# Mutating a nanobody against a bacterial hemerythrin

The binder covers a helical surface of a hemerythrin family protein from Desulfuromonadia, where charged and polar side chains surround exposed methionine, leucine and alanine. The outcomes and structures below are model predictions, and experiments could show something different.

Target: MALISWSDSLSVKVKQFDDQHKKLVDMVNQLFDAMKAGKGNQVMGDILKSLIQYTQTHFAAEERIMKQYGYPDFEAHKKEHNALVMQVLDLQKQFQEGKAVLTQNVMTFLRDWLSKHIQGDDKKYGVYLNGKGVS

Starting nanobody: QVQLQESGGGLVQAGGSLRLSCVASGRSSSLDIVVWFRQAPGKERKFVAAINDEGTLYAESVKGRFTISRDNAKNTVHLQMNSLKPEDTAVYYCHSLDADSLDEYWGKGTQVTVSS

Backbone model:
Amino acid sequence: MALISWSDSLSVKVKQFDDQHKKLVDMVNQLFDAMKAGKGNQVMGDILKSLIQYTQTHFAAEERIMKQYGYPDFEAHKKEHNALVMQVLDLQKQFQEGKAVLTQNVMTFLRDWLSKHIQGDDKKYGVYLNGKGVS
Amino acid sequence: QVQLQESGGGLVQAGGSLRLSCVASGRSSSLDIVVWFRQAPGKERKFVAAINDEGTLYAESVKGRFTISRDNAKNTVHLQMNSLKPEDTAVYYCHSLDADSLDEYWGKGTQVTVSS
């Protein structure tokens, strides 16, 4: 059973970013599956590193389109992106130092972290972009 | 194109200090996030410190000894390294994302050597 099942409730009604959000969901689910399968720390560390790299790329793509279309809440959204990046970098740092073990509590944090981004902040820009003809 | 250039490395006695700089050049790029990594011979690159508009983060092994800071006017990030130990010997790299191409950019690295 996947940790996160994609559903229409996660859609921001912009195909580019729905696709990118699905990839993030897939990466979180891959980490969860590796944890359940008892994979070694190297394998889980590599998946976490890839998740963090993609998160930064995804946030930059969102920020670029928000600037292109003059999204009024761009600065608040970027502030949230910067905070989310530091949260997952802190998790990676703790994992690298042997202070974090991937447990169900850590996976719950990652699920909630991703859901906060999508359902809290990203749906707002989706409505705005749809009003500009972007879907 | 963003280009990153590290400087400030060198040879220093244990207990000494060095100040590394990472300068972004090319287009007037914004340094949204800058991460310092280091790589000891034969080892993987390891996280050292990061800075963005929301704060800083340090590896435990350097906390209290290293300070990362940003000078936006000069498009420069500094890593002040105090109380250096032989274990800090490594090539230090700065890293950022090019927002236009979405490619990662790494500097060429600067060698830090701490003698006992």
């Amino acid at each position: 059973m996947a940790l996160i099942s994609w559903s229409d409730s996660l859609s921001v009604k912009v195909k580019q970013f729905d696709d990118q959000h699905k990839k993030l969901v897939d990466m979180v689910n891959q980490l969860f599956d590796a944890m359940k399968a008892g994979k070694g720390n190297q394998v889980m560390g590599d998946i976490l590193k890839s998740l963090i790299q993609y998160t930064q790329t995804h946030f930059a793509a969102e920020e670029r389109i928000m600037k292109q279309y003059g999204y009024p809440d761009f600065e608040a959204h970027k502030k949230e992106h910067n905070a989310l990046v530091m949260q997952v970098l802190d998790l990676q740092k703790q994992f690298q130092e042997g202070k974090a073990v991937l447990t169900q509590n850590v996976m719950t944090f990652l699920r909630d972290w991703l859901s906060k981004h999508i359902q809290g902040d990203d749906k707002k820009y989706g409505v705005y972009l749809n009003g500009k003809g972007v879907s | 194109q963003v280009q990153l250039q590290e400087s400030g490395g060198g040879l220093v006695q244990a207990g000494g200090s060095l100040r590394l700089s990472c300068v972004a050049s090319g287009r007037s790029s914004s340094l949204d996030i800058v991460v310092w990594f280091r790589q000891a011979p034969g080892k993987e690159r390891k996280f050292v410190a990061a800075i963005n508009d929301e704060g800083t983060l340090y590896a435990e092994s350097v906390k209290g000894r290293f300070t990362i800071s940003r000078d936006n006017a000069k498009n420069t990030v500094h890593l002040q390294m105090n109380s250096l130990k032989p274990e800090d010997t490594a090539v230090y790299y700065c890293h950022s994302l090019d927002a236009d191409s979405l490619d990662e950019y790494w500097g060429k690295g600067t060698q830090v050597t701490v003698s006992s």

Numbering is sequential along each chain, with no antibody scheme applied. Each design mutates the template, the best binder so far, and is compared with it.

## 1. A50V and E54R

This CDR2 pair scores far below the template, with no reliable pose. Binder A50 grazes target M86 and L89, while E54 forms a salt bridge with target K79. Arginine would face that lysine with a like charge, a plausible cost, though valine may contribute.

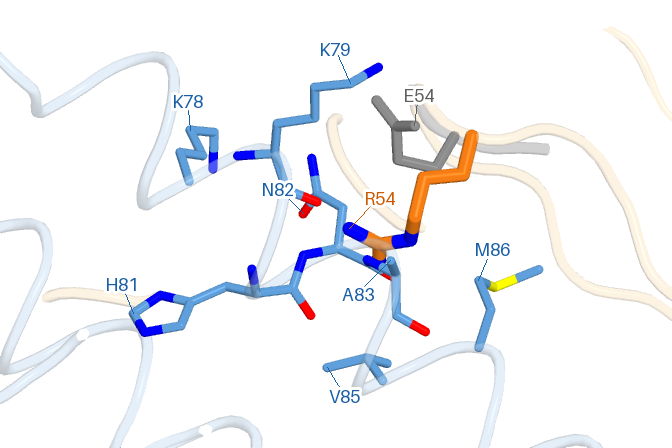
E54R is overlaid on the earlier pose near target K78, K79 and N82, with the old side chain gray, the new one orange and the target blue. Dashes in these pictures mark polar contacts in a single prediction; the discussion ignores those that don't recur across predictions.

## 2. N52H and D100E

The design ranks lower, and its placement is uncertain. In the template, N52 in CDR2 hydrogen-bonds to the backbone of target N82, and D100 in CDR3 makes a backbone hydrogen bond with target R64. Both replacements are larger and may fit these close contacts poorly.

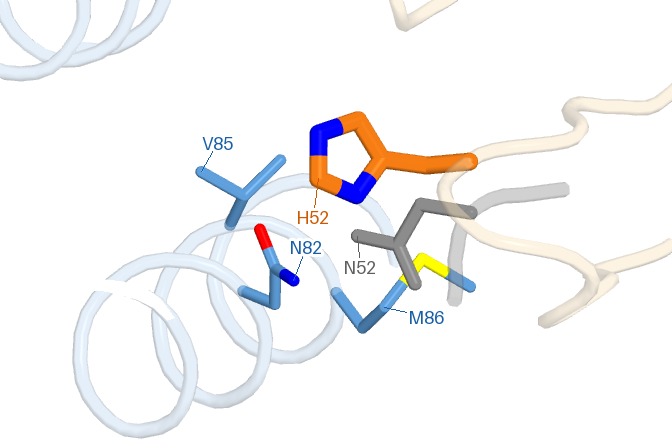
N52H is shown with target N82, V85 and M86.

## 3. G55R and L57W

These CDR2 mutations are predicted to impair binding sharply, leaving no dependable pose. Binder L57 lies against target L89, D90 and K93, where tryptophan may be too bulky. G55 only brushes target M86, and the effect of its replacement cannot be separated.

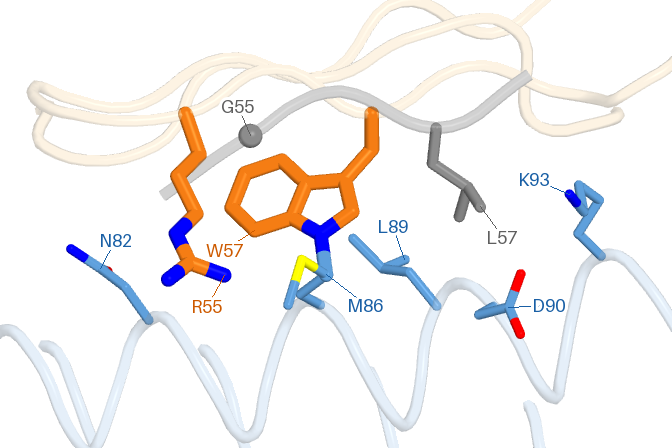
L57W and G55R are shown with target M86, L89, D90 and K93.

## 4. A50P, E54G and Y58F

The variant ranks far lower and fails to dock convincingly. Glycine removes the charge that pairs with target K79, and proline could distort the start of CDR2. Binder Y58, which loses its hydroxyl, has only marginal contact with target K93.

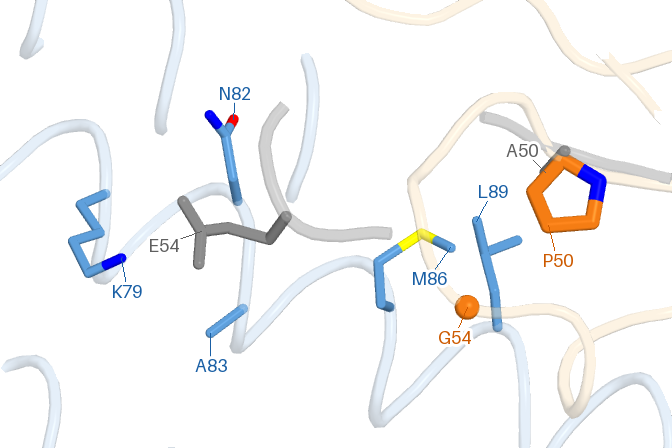
E54G and A50P are overlaid on the earlier pose near target K79, M86 and L89.

## 5. L97V, A99I and L102A

This CDR3 trio scores above the template and replaces it. V97 keeps target Q56 and adds T57. I99 trades a backbone hydrogen bond with target R64 for packing against E63 and R64, while A102 moves from target T57 and A60 to A60 and A61. Binder D100 also gains a salt bridge with target K67. Redistributing nonpolar bulk probably seats the loop better, although no single mutation can be credited.

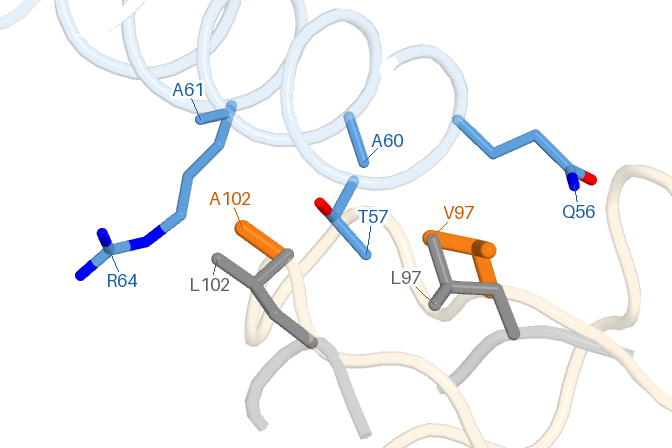
L102A and L97V are shown with target Q56, T57, A60 and A61.

## 6. L57D, Y58D and V97Y

Predicted binding is greatly impaired, and no trustworthy pose emerges. Two aspartates make CDR2 more acidic near target D90, one replacing the leucine that covers target L89. In CDR3, tyrosine may crowd target Q56 and T57.

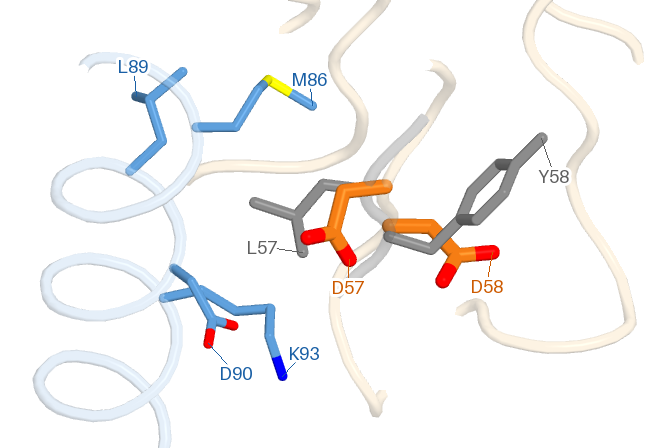
L57D and Y58D are overlaid on the earlier pose near target L89, D90 and K93.

## 7. L57H, D100H and A102L

The combination scores far below the template, with its pose unresolved. The histidines replace the leucine beside target L89 and the aspartate paired with target K67. Restoring leucine at binder position 102 may also disturb the fit against target A60 and A61.

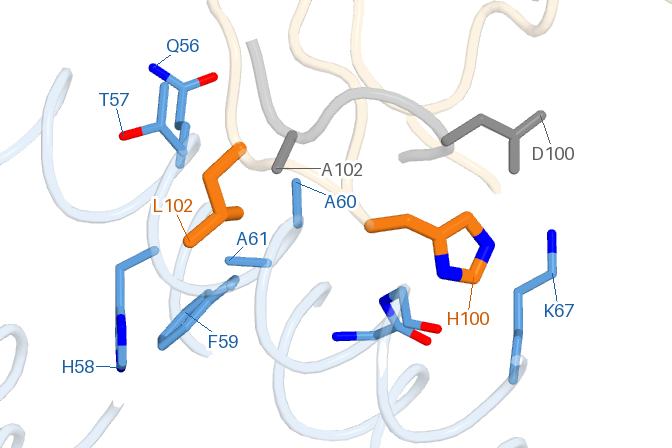
A102L and D100H are overlaid on the earlier pose near target A60, A61, R64 and K67.

## 8. N52S and S101D

The pair ranks higher and becomes the template. S52 gives up asparagine's hydrogen bond to target N82 but still touches M86. In CDR1, D32 now hydrogen-bonds to target N82, and I33 packs against N82 and V85, suggesting that the smaller serine makes room. The bridge from binder E54 to target K79 is lost. D101, like the serine before it, only skims target R64, so its contribution is unclear.

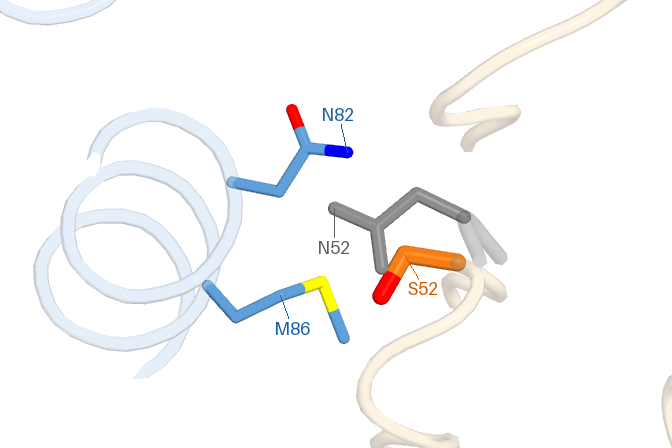
N52S is shown with target N82 and M86.

## 9. T56G, Y58K and D101R

These mutations are predicted to impair binding substantially. Binder positions 56 and 58 keep their faint contacts with target M86 and K93, while R101 loses touch with target R64. Placing positive charges near basic residues may be costly, but the contacts do not explain so large a drop.

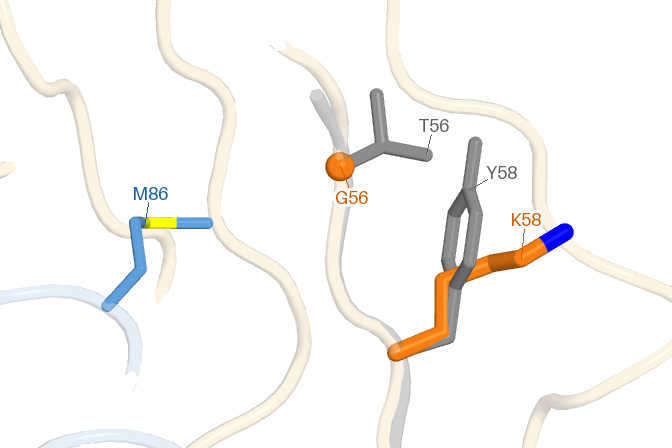
Y58K and T56G are shown with target M86.

## 10. L57E and A59D

This design ranks much lower and has no credible pose. Glutamate replaces nonpolar packing on target L89 with a charge beside D90, and binder D59 would sit near target E97. Repulsion could matter at either CDR2 position.

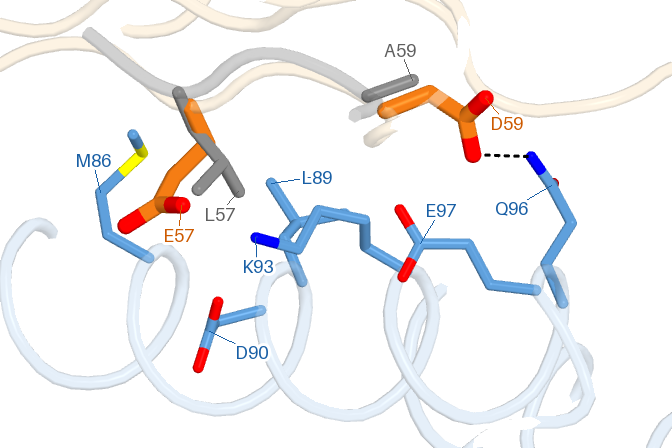
L57E and A59D are shown with target L89, D90, K93 and E97.

## 11. L57N, D100W and E104H

The score falls far below the template's. N57 exchanges leucine's packing for a hydrogen bond to target K93. W100 retains the backbone bond with target R64, and H104 adds hydrogen bonds to target Q53 and T57, but binder A102 leaves target A60 and A61. The new polar contacts apparently cannot make up for the lost packing.

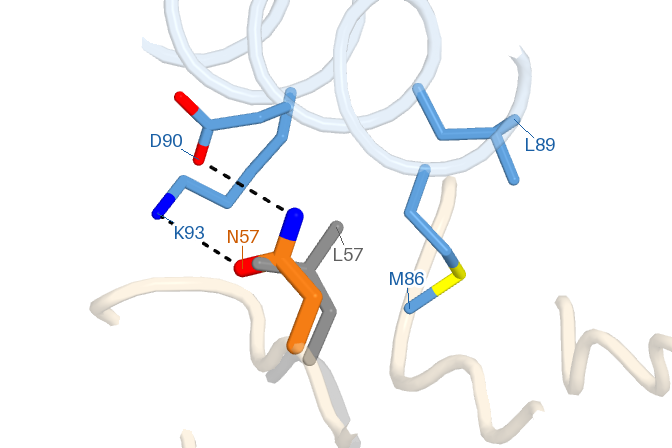
L57N is shown with target M86, L89, D90 and K93.

## 12. A50F, D100N and D101E

A large impairment of binding is predicted, with no settled pose. Binder A50 now rests against target M86, probably leaving little room for a phenyl ring. N100 removes a negative charge near target R64, while E101 lengthens a peripheral side chain.

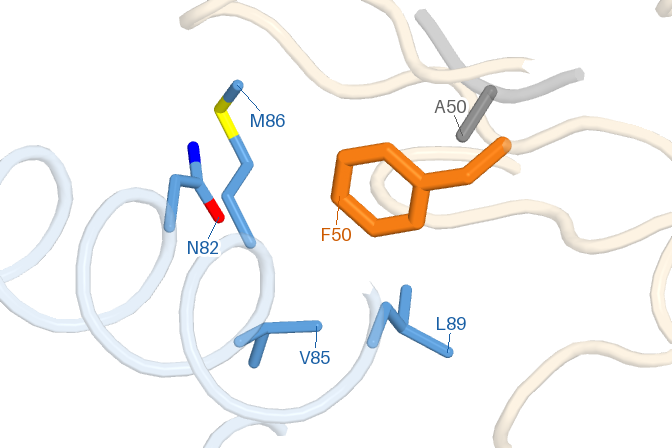
A50F is shown with target V85, M86 and L89.

## 13. G55R and D98L

The variant scores above the template and is carried forward. Where glycine only brushed target M86, R55 packs against it and forms a salt bridge with target D90. L98 in CDR3, like the aspartate it replaces, hardly touches target A60. Binder I33 also reaches target M86, and E54 regains its bridge to target K79. Either mutation could supply the gain. G55R also appeared in design 3, which points toward L57W as the problem there, although the template has since changed.

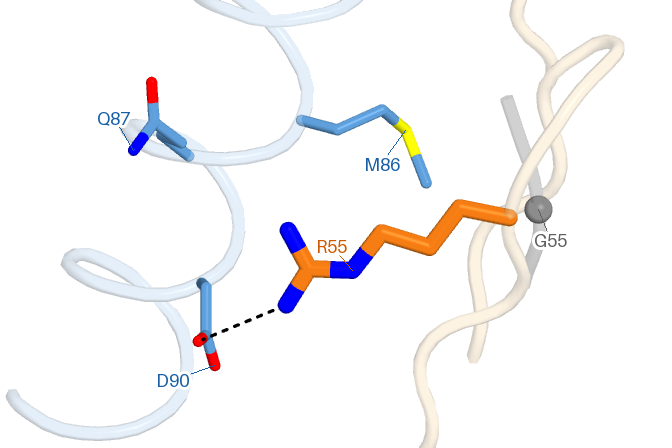
G55R is shown with target M86, Q87 and D90.

## 14. S52E and D100N

This pair ranks far lower. The pose shifts, and E52 presses against target N82 as well as M86, while binder D32 loses its hydrogen bond to N82. N100 loses the backbone bond with target R64 and merely grazes Q53. Crowding at binder position 52 would fit design 8, but either mutation could drive the shift.

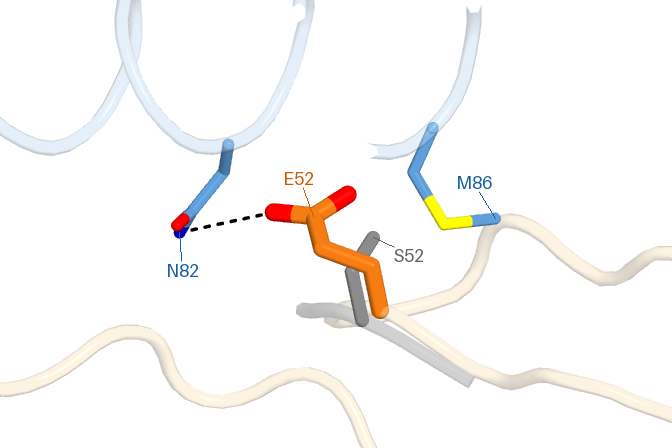
S52E is shown with target N82 and M86.

## 15. R55V and T56I

The design scores about level with the template, which is retained. V55 still packs against target M86 but cannot pair with D90, and I56 makes no lasting contact. The salt bridge therefore seems dispensable, unless something offsets its loss, such as binder K63 moving away from the like-charged target K93.

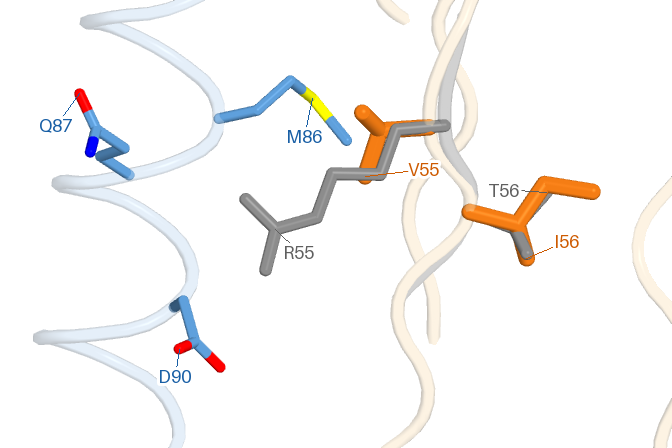
R55V and T56I are shown with target M86, Q87 and D90.

## 16. I51Y, L98K and D103E

Binding is predicted to be heavily impaired. Y51 and E103 lose their predecessors' faint contacts with target M86 and T57, and K98 still only skims target A60. Elsewhere, binder I33 and V35 come away from target M86 and L89. The harm may be indirect, through altered loop shape.

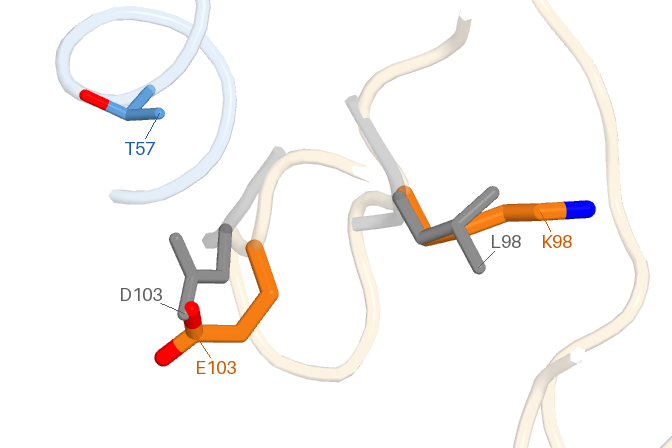
L98K and D103E are shown with target T57.

## What this target wants

The best binder is design 13, which ranks far higher than the start and has a confidently predicted interface. It carries N52S, G55R, L97V, D98L, A99I, S101D and L102A.

Final nanobody: QVQLQESGGGLVQAGGSLRLSCVASGRSSSLDIVVWFRQAPGKERKFVAAISDERTLYAESVKGRFTISRDNAKNTVHLQMNSLKPEDTAVYYCHSVLIDDADEYWGKGTQVTVSS

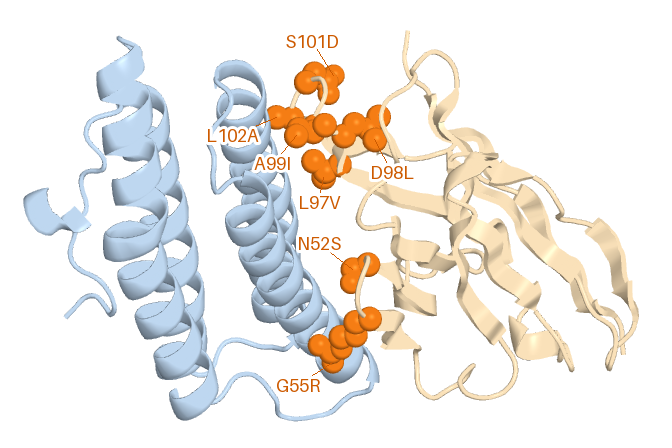
The final complex shows the target in pale blue, the binder in pale orange and the side chains changed from the start as orange spheres.

The predictions favor close packing over target V85, M86 and L89, supplied by binder I33, V35, A50, S52, R55 and L57. Positions 50 and 52 appear to need small side chains, position 57 leucine, and position 55 something that reaches target M86, whether arginine or valine. In CDR3, they favor compact V97 and A102 against target Q56, T57, A60 and A61, with I99 lying across target E63, R64, K67 and F74.

Around this packing, binder D32 and E54 pair with target K78 and K79, D100 holds target R64 through a backbone hydrogen bond, and framework R45, F47 and E60 anchor to target Q96 and E97.

The predictions argue against enlarging binder positions 50 and 52, replacing E54, L57 or D100, and trading nonpolar packing for hydrogen bonds. Because every design combines mutations, these preferences for individual positions remain inferences.